Engineer: The target is an anti-sigma factor antagonist from an unclassified Streptomyces: MSRSTVDGVDVVSPRGEIDHDTGRLFRAALEATDGWGGGRMVVDLSEVTFMDSTGVNVLVTAHHAALAGGGRLRLAVPRGPVLRVLELVGLDGVIAICPTVEEALAD

The starting binder is a nanobody, numbered sequentially along its chain: QVQLQESGGGLVQAGGSLRLSCVASGRTSSLVTHVWFRQAPGKERKFVAAIFGGITAYAESVKGRFTISRDNAKNTVHLQMNSLKPEDTAVYYCHSTTRGGREQYWGKGTQVTVSS

Predicted structure:
């Protein structure tokens, strides 16, 4: 799990599996950013190998927290299994998914 | 245009239960996500729960105590609140969004007061 700030945008980069065992760590990392309070946030999923309903729950929560504060959350670079989960649950119609971190950072 | 109207708030003793309802009217077919927020006096609005496509999400502070659901009518969203605590005291707002959050709609809120 890593975090950085690029041009006022918080970038959170989880790694490995996001599930019931790791979900609280993932939520805590997102809650610690200014994006949770209405700033701009990117979740870089390029190093995530697995995601279940726990991870989906965290992303939905973070997205709506950002919107309520006037900010936004975007997802970047979900890979095979993770992309399929996002598409299956319809999250790709709710949260912007970008093919690169650079696109996710853009205005 | 969409209008959201909350109901079901009130005064309840700690440990009690309330069920909030949010009825959407107008051009509701474009709405994809329904959310409850709450705002305590002097504080910012905080996420409580969301539902979309049968998927639910909860703030950690309410997980296990609150349940968001949507009626078969599709125009009404509920928040079942159990084991209420004084810190749950707030105005509860219904919030709905279109795809990607392009349009956002807010209700006027319903007061929930939990006495010790």
């Amino acid at each position: 799990m890593s975090r950085s700030t690029v041009d006022g945008v918080d970038v959170v980069s989880p790694r490995g599996e996001i599930d019931h065992d790791t979900g609280r760590l993932f939520r805590a990392a997102l809650e610690a950013t200014d994006g949770w309070g209405g700033g701009r946030m990117v979740v870089d999923l390029s190093e995530v190998t697995f995601m279940d309903s726990t991870g989906v729950n965290v992303l939905v929560t973070a997205h709506h927290a950002a919107l309520a504060g006037g900010g936004r959350l975007r997802l970047a670079v979900p890979r095979g299994p993770v992309l399929r989960v996002l598409e299956l649950v319809g999250l790709d119609g709710v949260i912007a998914i970008c093919p690169t971190v650079e696109e996710a950072l853009a205005d | 245009q969409v209008q959201l109207q909350e109901s079901g708030g009130g005064l309840v003793q700690a440990g009690g239960s309330l069920r909030l309802s949010c009825v959407a009217s107008g051009r509701t077919s474009s709405l994809v996500t329904h959310v409850w927020f709450r705002q305590a006096p002097g504080k910012e609005r905080k996420f409580v729960a969301a539902i979309f496509g049968g998927i639910t999400a909860y703030a950690e502070s309410v997980k296990g105590r609150f349940t968001i659901s949507r009626d078969n009518a599709k125009n009404t969203v509920h928040l079942q609140m159990n084991s209420l605590k004084p810190e749950d005291t707030a105005v509860y707002y219904c919030h709905s969004t279109t795809r990607g959050g392009r349009e956002q709609y807010w209700g006027k809120g319903t007061q929930v007061t939990v006495s010790s």

Analyst: All structures and binding changes here are computational predictions rather than observations.

Engineer: Does Q104E, in CDR3, render the binder less effective at binding the target?

Analyst: Yes, it is predicted to be less effective. Neither the starting design nor this variant has a reliable pose, so contacts cannot explain the cost of the negative charge. The starting design remains the running best.

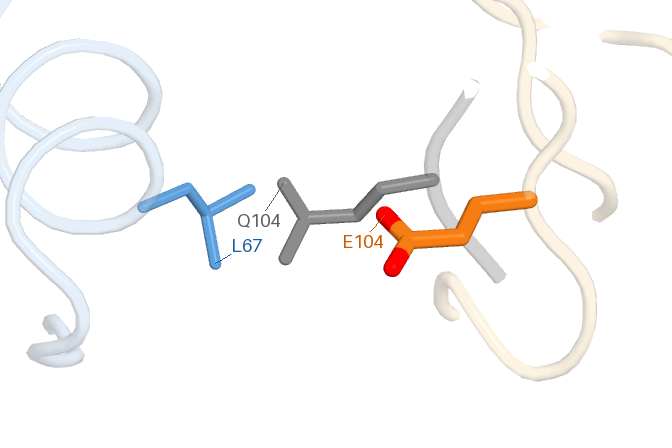
Q104E is shown near target L67, with the old side chain gray, the new one orange and target residues blue. Dashes in these pictures mark polar contacts in a single prediction; the text follows the consensus of the predictions, so the two can differ.

Engineer: Imagine a version that differs from the running best only by Q104R. How would its affinity compare?

Analyst: Its predicted affinity is lower. A positive charge also does worse than the neutral amide, again with no trustworthy pose to say why. Q104 stays.

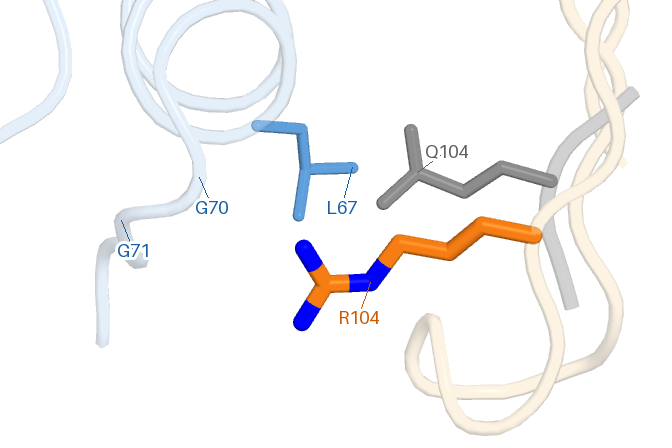
Q104R is shown with target L67, G70 and G71.

Engineer: Is F52W, in CDR2, favourable or unfavourable for binding?

Analyst: Strongly favourable in the model. With phenylalanine the binder has no dependable placement. Now W52 rests against target V56, V60, L91 and V94 and hydrogen bonds to the backbone of target V89. Tryptophan offers a broader ring system and an NH donor that phenylalanine lacks, so it plausibly anchors the binder on this hydrophobic, largely helical patch. F52W is carried forward.

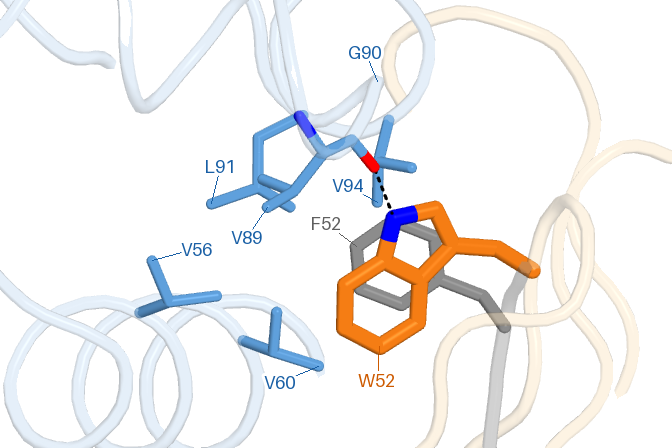
F52W is shown with target V56, V60, V89, G90, L91 and V94.

Engineer: Predict the consequence of Y58S, also in CDR2, for target engagement.

Analyst: Probably no change in engagement. Binder Y58 has a backbone hydrogen bond to target N57, while serine makes no lasting contact. Both that bond and the aromatic ring appear dispensable. With no gain, the running best keeps Y58.

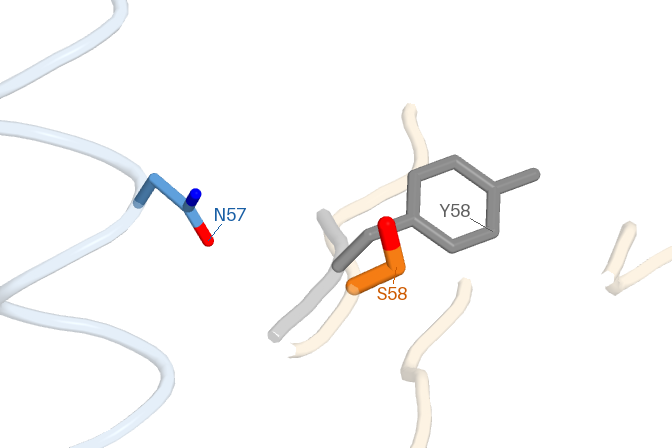
Y58S is shown with target N57.

Engineer: Is the variant with V35W in CDR1 and R99M in CDR3 going to bind worse?

Analyst: Yes, far worse by prediction. Binder V35 lies against target H64 and binder R99 against target G93, but the variant cannot be placed with confidence. Tryptophan may crowd the histidine, or losing arginine's charge may matter; the effects cannot be separated. Neither mutation is kept.

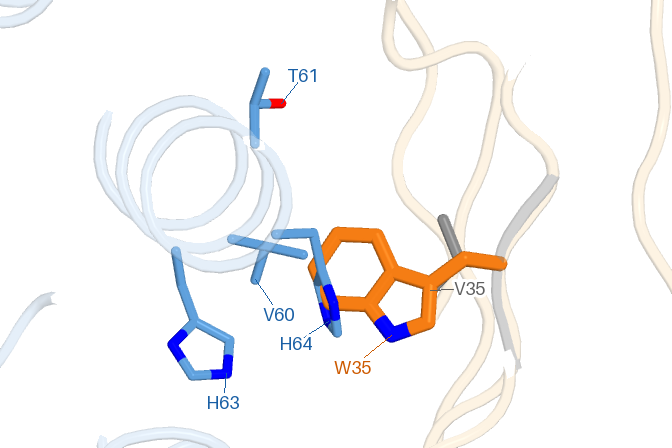
V35W is laid onto the earlier design's pose, beside target V60, T61, H63 and H64.

Engineer: Does A57D, in CDR2, make the binder less effective?

Analyst: No, it is predicted to be about equally effective. Alanine touches target N57, whereas aspartate meets target H64 in a shifted pose. Binder F37 moves from target H64 to L67, binder F47 gains target H64, and binder R45 hydrogen bonds to the backbone of target A68. Meanwhile binder T33 and V35 leave target H64. The gains and losses seem to cancel, and A57 stays.

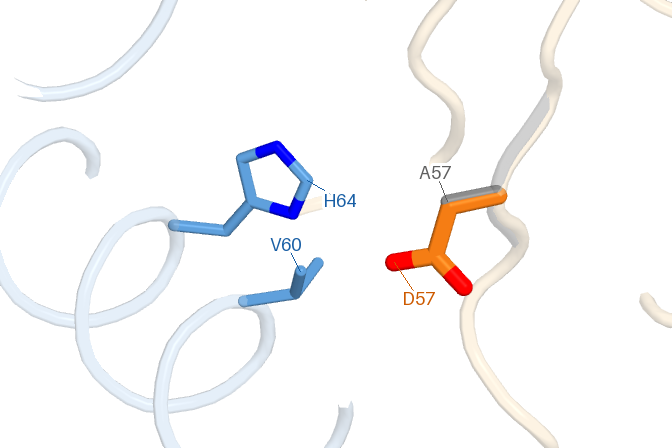
A57D is shown with target V60 and H64, with the old binder laid onto the new pose.

Engineer: Suppose the only difference from the running best is T97Y, in CDR3. How would affinity compare?

Analyst: Computed affinity is much lower. Threonine sits against target H64; tyrosine hydrogen bonds to target H63 and H64 and contacts H64 and L67. Binder F47 and A57 gain contacts too. However, binder T33 loses target H64, W52 loses target V56, and Q104 loses its hydrogen bond to the backbone of target L67. The large ring may disturb the surrounding fit by more than its own bonds repay. The mutation is dropped.

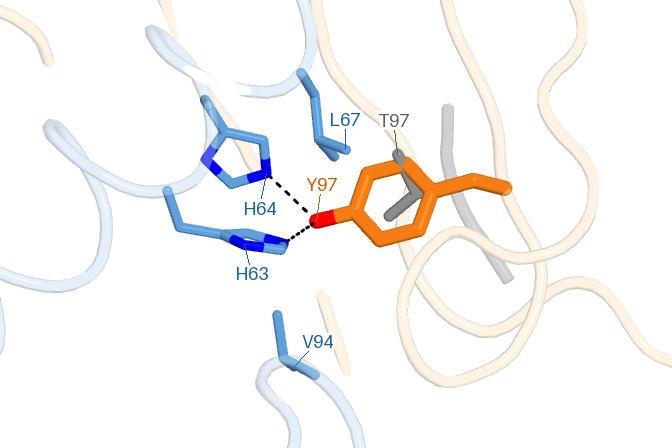
T97Y is shown with target H63, H64, L67 and V94.

Engineer: State whether G100P, in CDR3, is favourable or unfavourable for binding.

Analyst: It is predicted to be very unfavourable. Glycine forms a backbone-to-backbone hydrogen bond with target G93, while proline only grazes target G93 and V94. Binder T97 and Q104 also lose contacts, although F47 and A57 gain some. Proline has no backbone NH and restricts the chain's shape, either of which could undo that pairing. G100 stays.

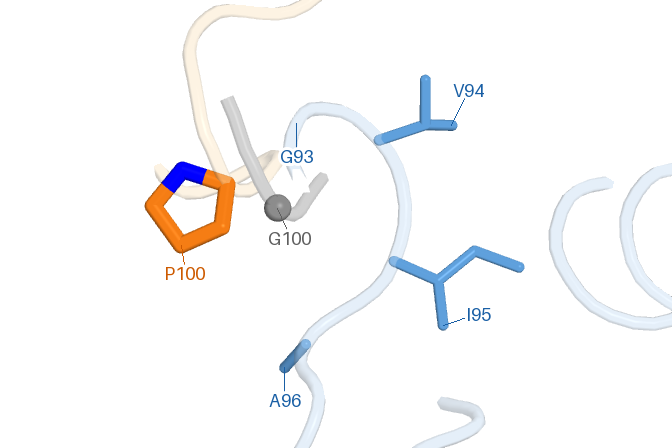
G100P is shown with target G93, V94, I95 and A96.

Engineer: What do you expect T33E, in CDR1, to do to target engagement?

Analyst: Stronger engagement is expected. Threonine simply leans on target H64, whereas glutamate hydrogen bonds to target H63 and H64 and contacts V94. The pose shifts, bringing binder F37 to target L67, R45 to the backbone of target A68 and F47 from target T61 to H64, while binder V35 and F37 leave that histidine.

A57D produces similar framework contacts without a benefit, which suggests the gain comes from the glutamate itself, a long acceptor well suited to histidine NH donors. T33E joins F52W in the running best.

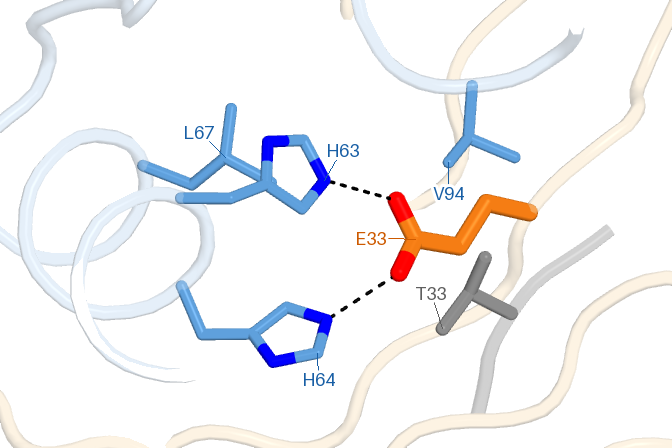
T33E is shown with target H63, H64, L67 and V94.

Engineer: Is the S30I variant going to bind the target worse?

Analyst: No, about equally in the model. Neither serine nor isoleucine holds a persistent target contact from this CDR1 position, so the added hydrophobic surface apparently has nothing to bury itself against. S30 stays.

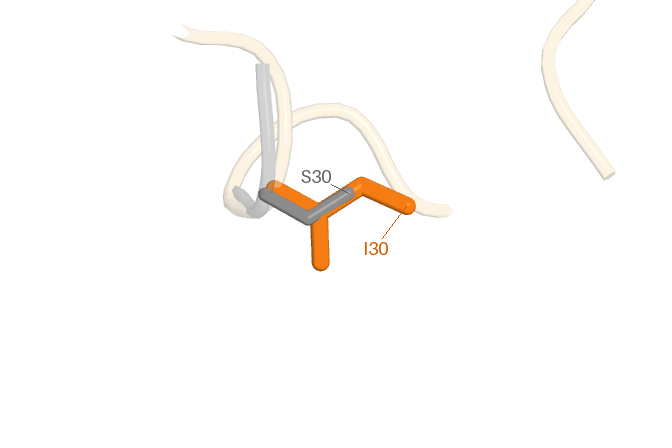
S30I is shown with no target residue close enough to be drawn.

Engineer: Do E33Q and W52N together render the binder less effective?

Analyst: Yes, predicted binding is far weaker. In the running best, E33 bonds to target H63 and H64, while W52 covers target V60, G90, L91 and V94 and bonds to the V89 backbone. The variant has no reliable pose. Glutamine removes the charge and asparagine removes the broad aromatic surface. Either could hurt, and this step cannot divide the blame. Both mutations are discarded.

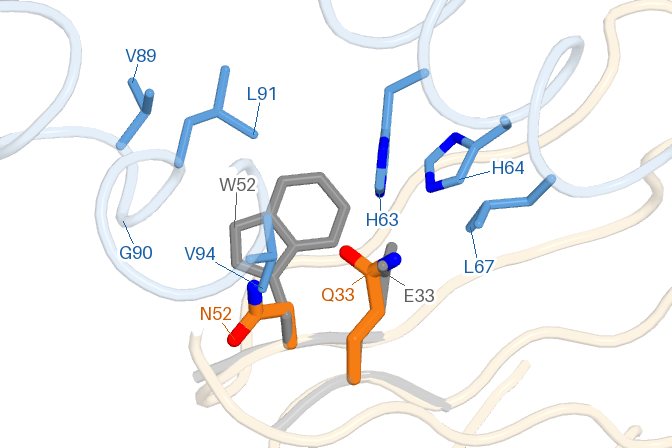
W52N and E33Q are laid onto the earlier design's pose, with target H63, H64, V89, L91 and V94.

Engineer: Imagine the running best with just T97S and Q104E added, both in CDR3. How would its affinity compare?

Analyst: Its modelled affinity is higher. The contacts do not explain it: in the current pose, neither threonine nor serine at binder position 97 touches the target consistently. Q104 brushes target L67 and G71, and E104 brushes only L67. Q104E alone is unfavourable in the starting design, but that is a different background, so neither mutation can take the credit. Both are carried forward.

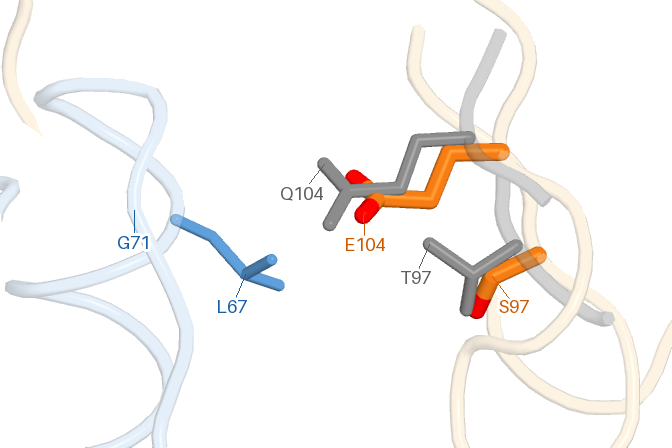
Q104E and T97S are shown with target L67 and G71.

Engineer: Is the CDR3 pair R99E and G101L favourable or unfavourable?

Analyst: Neither; the prediction looks neutral. Binder position 99 stays against target G93 despite the charge reversal, suggesting that this contact does not depend on charge. Binder G101 only skims target V94, while leucine reaches target L67 and R72. The extra contact brings the pair no net benefit, though opposing effects could be hidden. Neither is kept.

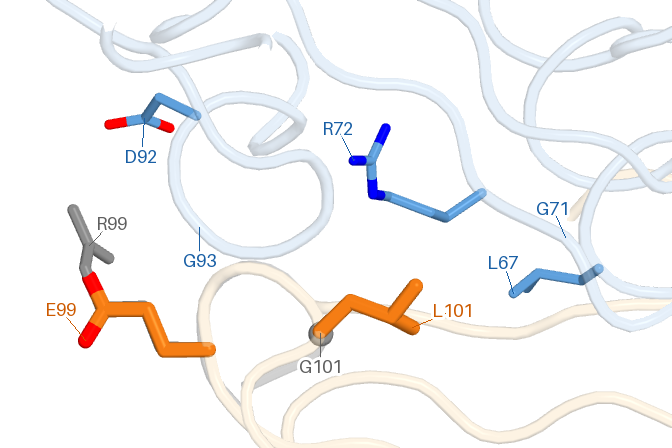
G101L and R99E are shown with target L67, G71, R72, D92 and G93.

Engineer: Predict the consequence of A50Y, in CDR2, for target engagement.

Analyst: Much weaker engagement is predicted. Alanine's methyl group sits against target H64, and with tyrosine the binder loses its well-defined placement. There is probably too little room beside the histidine for an aromatic ring. A50 stays.

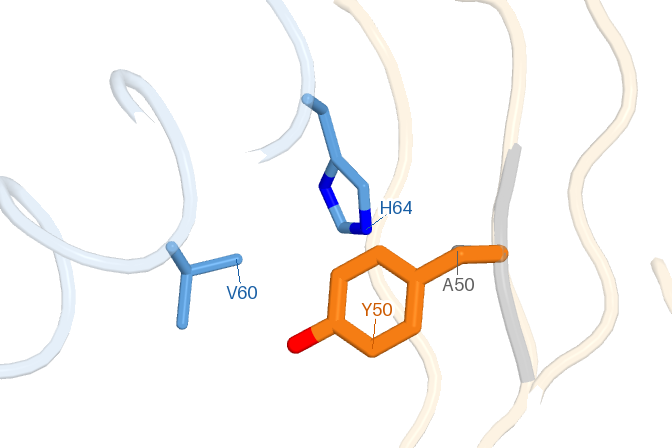
A50Y is laid onto the earlier design's pose, beside target V60 and H64.

Engineer: Is the A50S variant going to bind worse?

Analyst: No, it is expected to bind about equally. Serine preserves alanine's contact with target H64 and adds a hydrogen bond to it. That bond may only repay the cost of taking the hydroxyl out of water. Taken with A50Y, this suggests that small size matters more here than polarity. The running best keeps alanine.

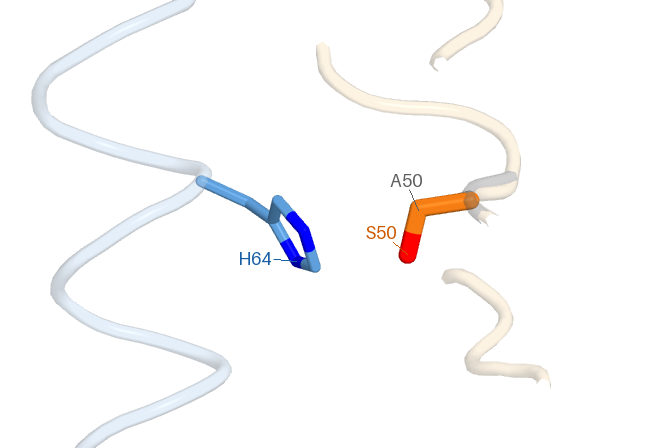
A50S is shown with target H64.

Engineer: Does G100L render the binder less effective?

Analyst: Yes, less effective according to the model. Leucine retains glycine's backbone hydrogen bond with target G93 and also presses against that residue. Binder V35 gains target H64, while binder H95 loses target L67. Since the bond survives, it cannot be the whole story. Both leucine and proline may disfavour a loop shape that glycine adopts easily, with proline doing more harm. G100 stays.

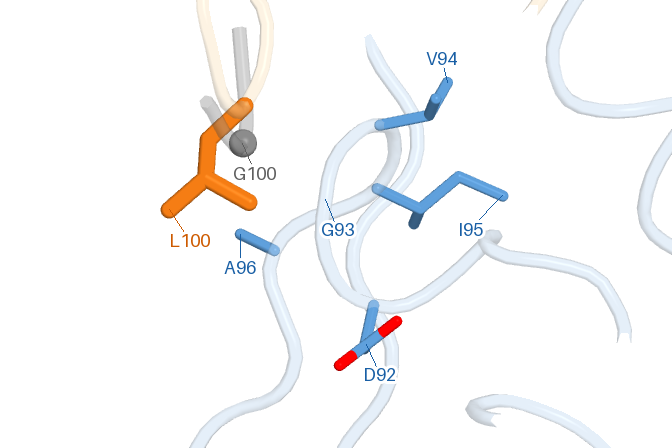
G100L is shown with target D92, G93, V94, I95 and A96.

Engineer: Which design is best overall?

Analyst: The one carrying T33E, F52W, T97S and Q104E. It has a confidently modelled interface and is predicted to bind far better than the start: QVQLQESGGGLVQAGGSLRLSCVASGRTSSLVEHVWFRQAPGKERKFVAAIWGGITAYAESVKGRFTISRDNAKNTVHLQMNSLKPEDTAVYYCHSSTRGGREEYWGKGTQVTVSS

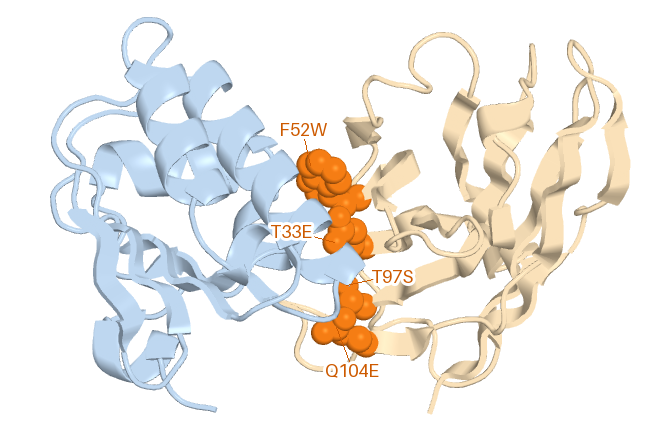
The whole final complex is shown with the target pale blue, the binder pale orange and the side chains that differ from the start as orange spheres.

Engineer: What does this target want from a binder?

Analyst: The predictions favour tryptophan at binder position 52, covering target V60, G90, L91 and V94 and hydrogen bonding to the V89 backbone. They favour glutamate at binder position 33 to engage target H63 and H64, a small residue at 50 beside target H64, and glycine at 100 to pair with the backbone of target G93.

Around these, binder F37 and H95 meet target L67, R45 bonds to the backbone of target A68, F47 meets target H64, I55 meets target V89 and R99 meets target G93. Binder S97 and E104 are favoured as a pair, for reasons the contacts leave open.

The predictions argue against bulky aromatics at binder positions 50 and 97, proline or leucine at 100, and the combinations V35W with R99M and E33Q with W52N. Extra contacts alone do not ensure better predicted binding; the model appears to favour side chains that match the hydrophobic patch and the histidine pair without crowding them.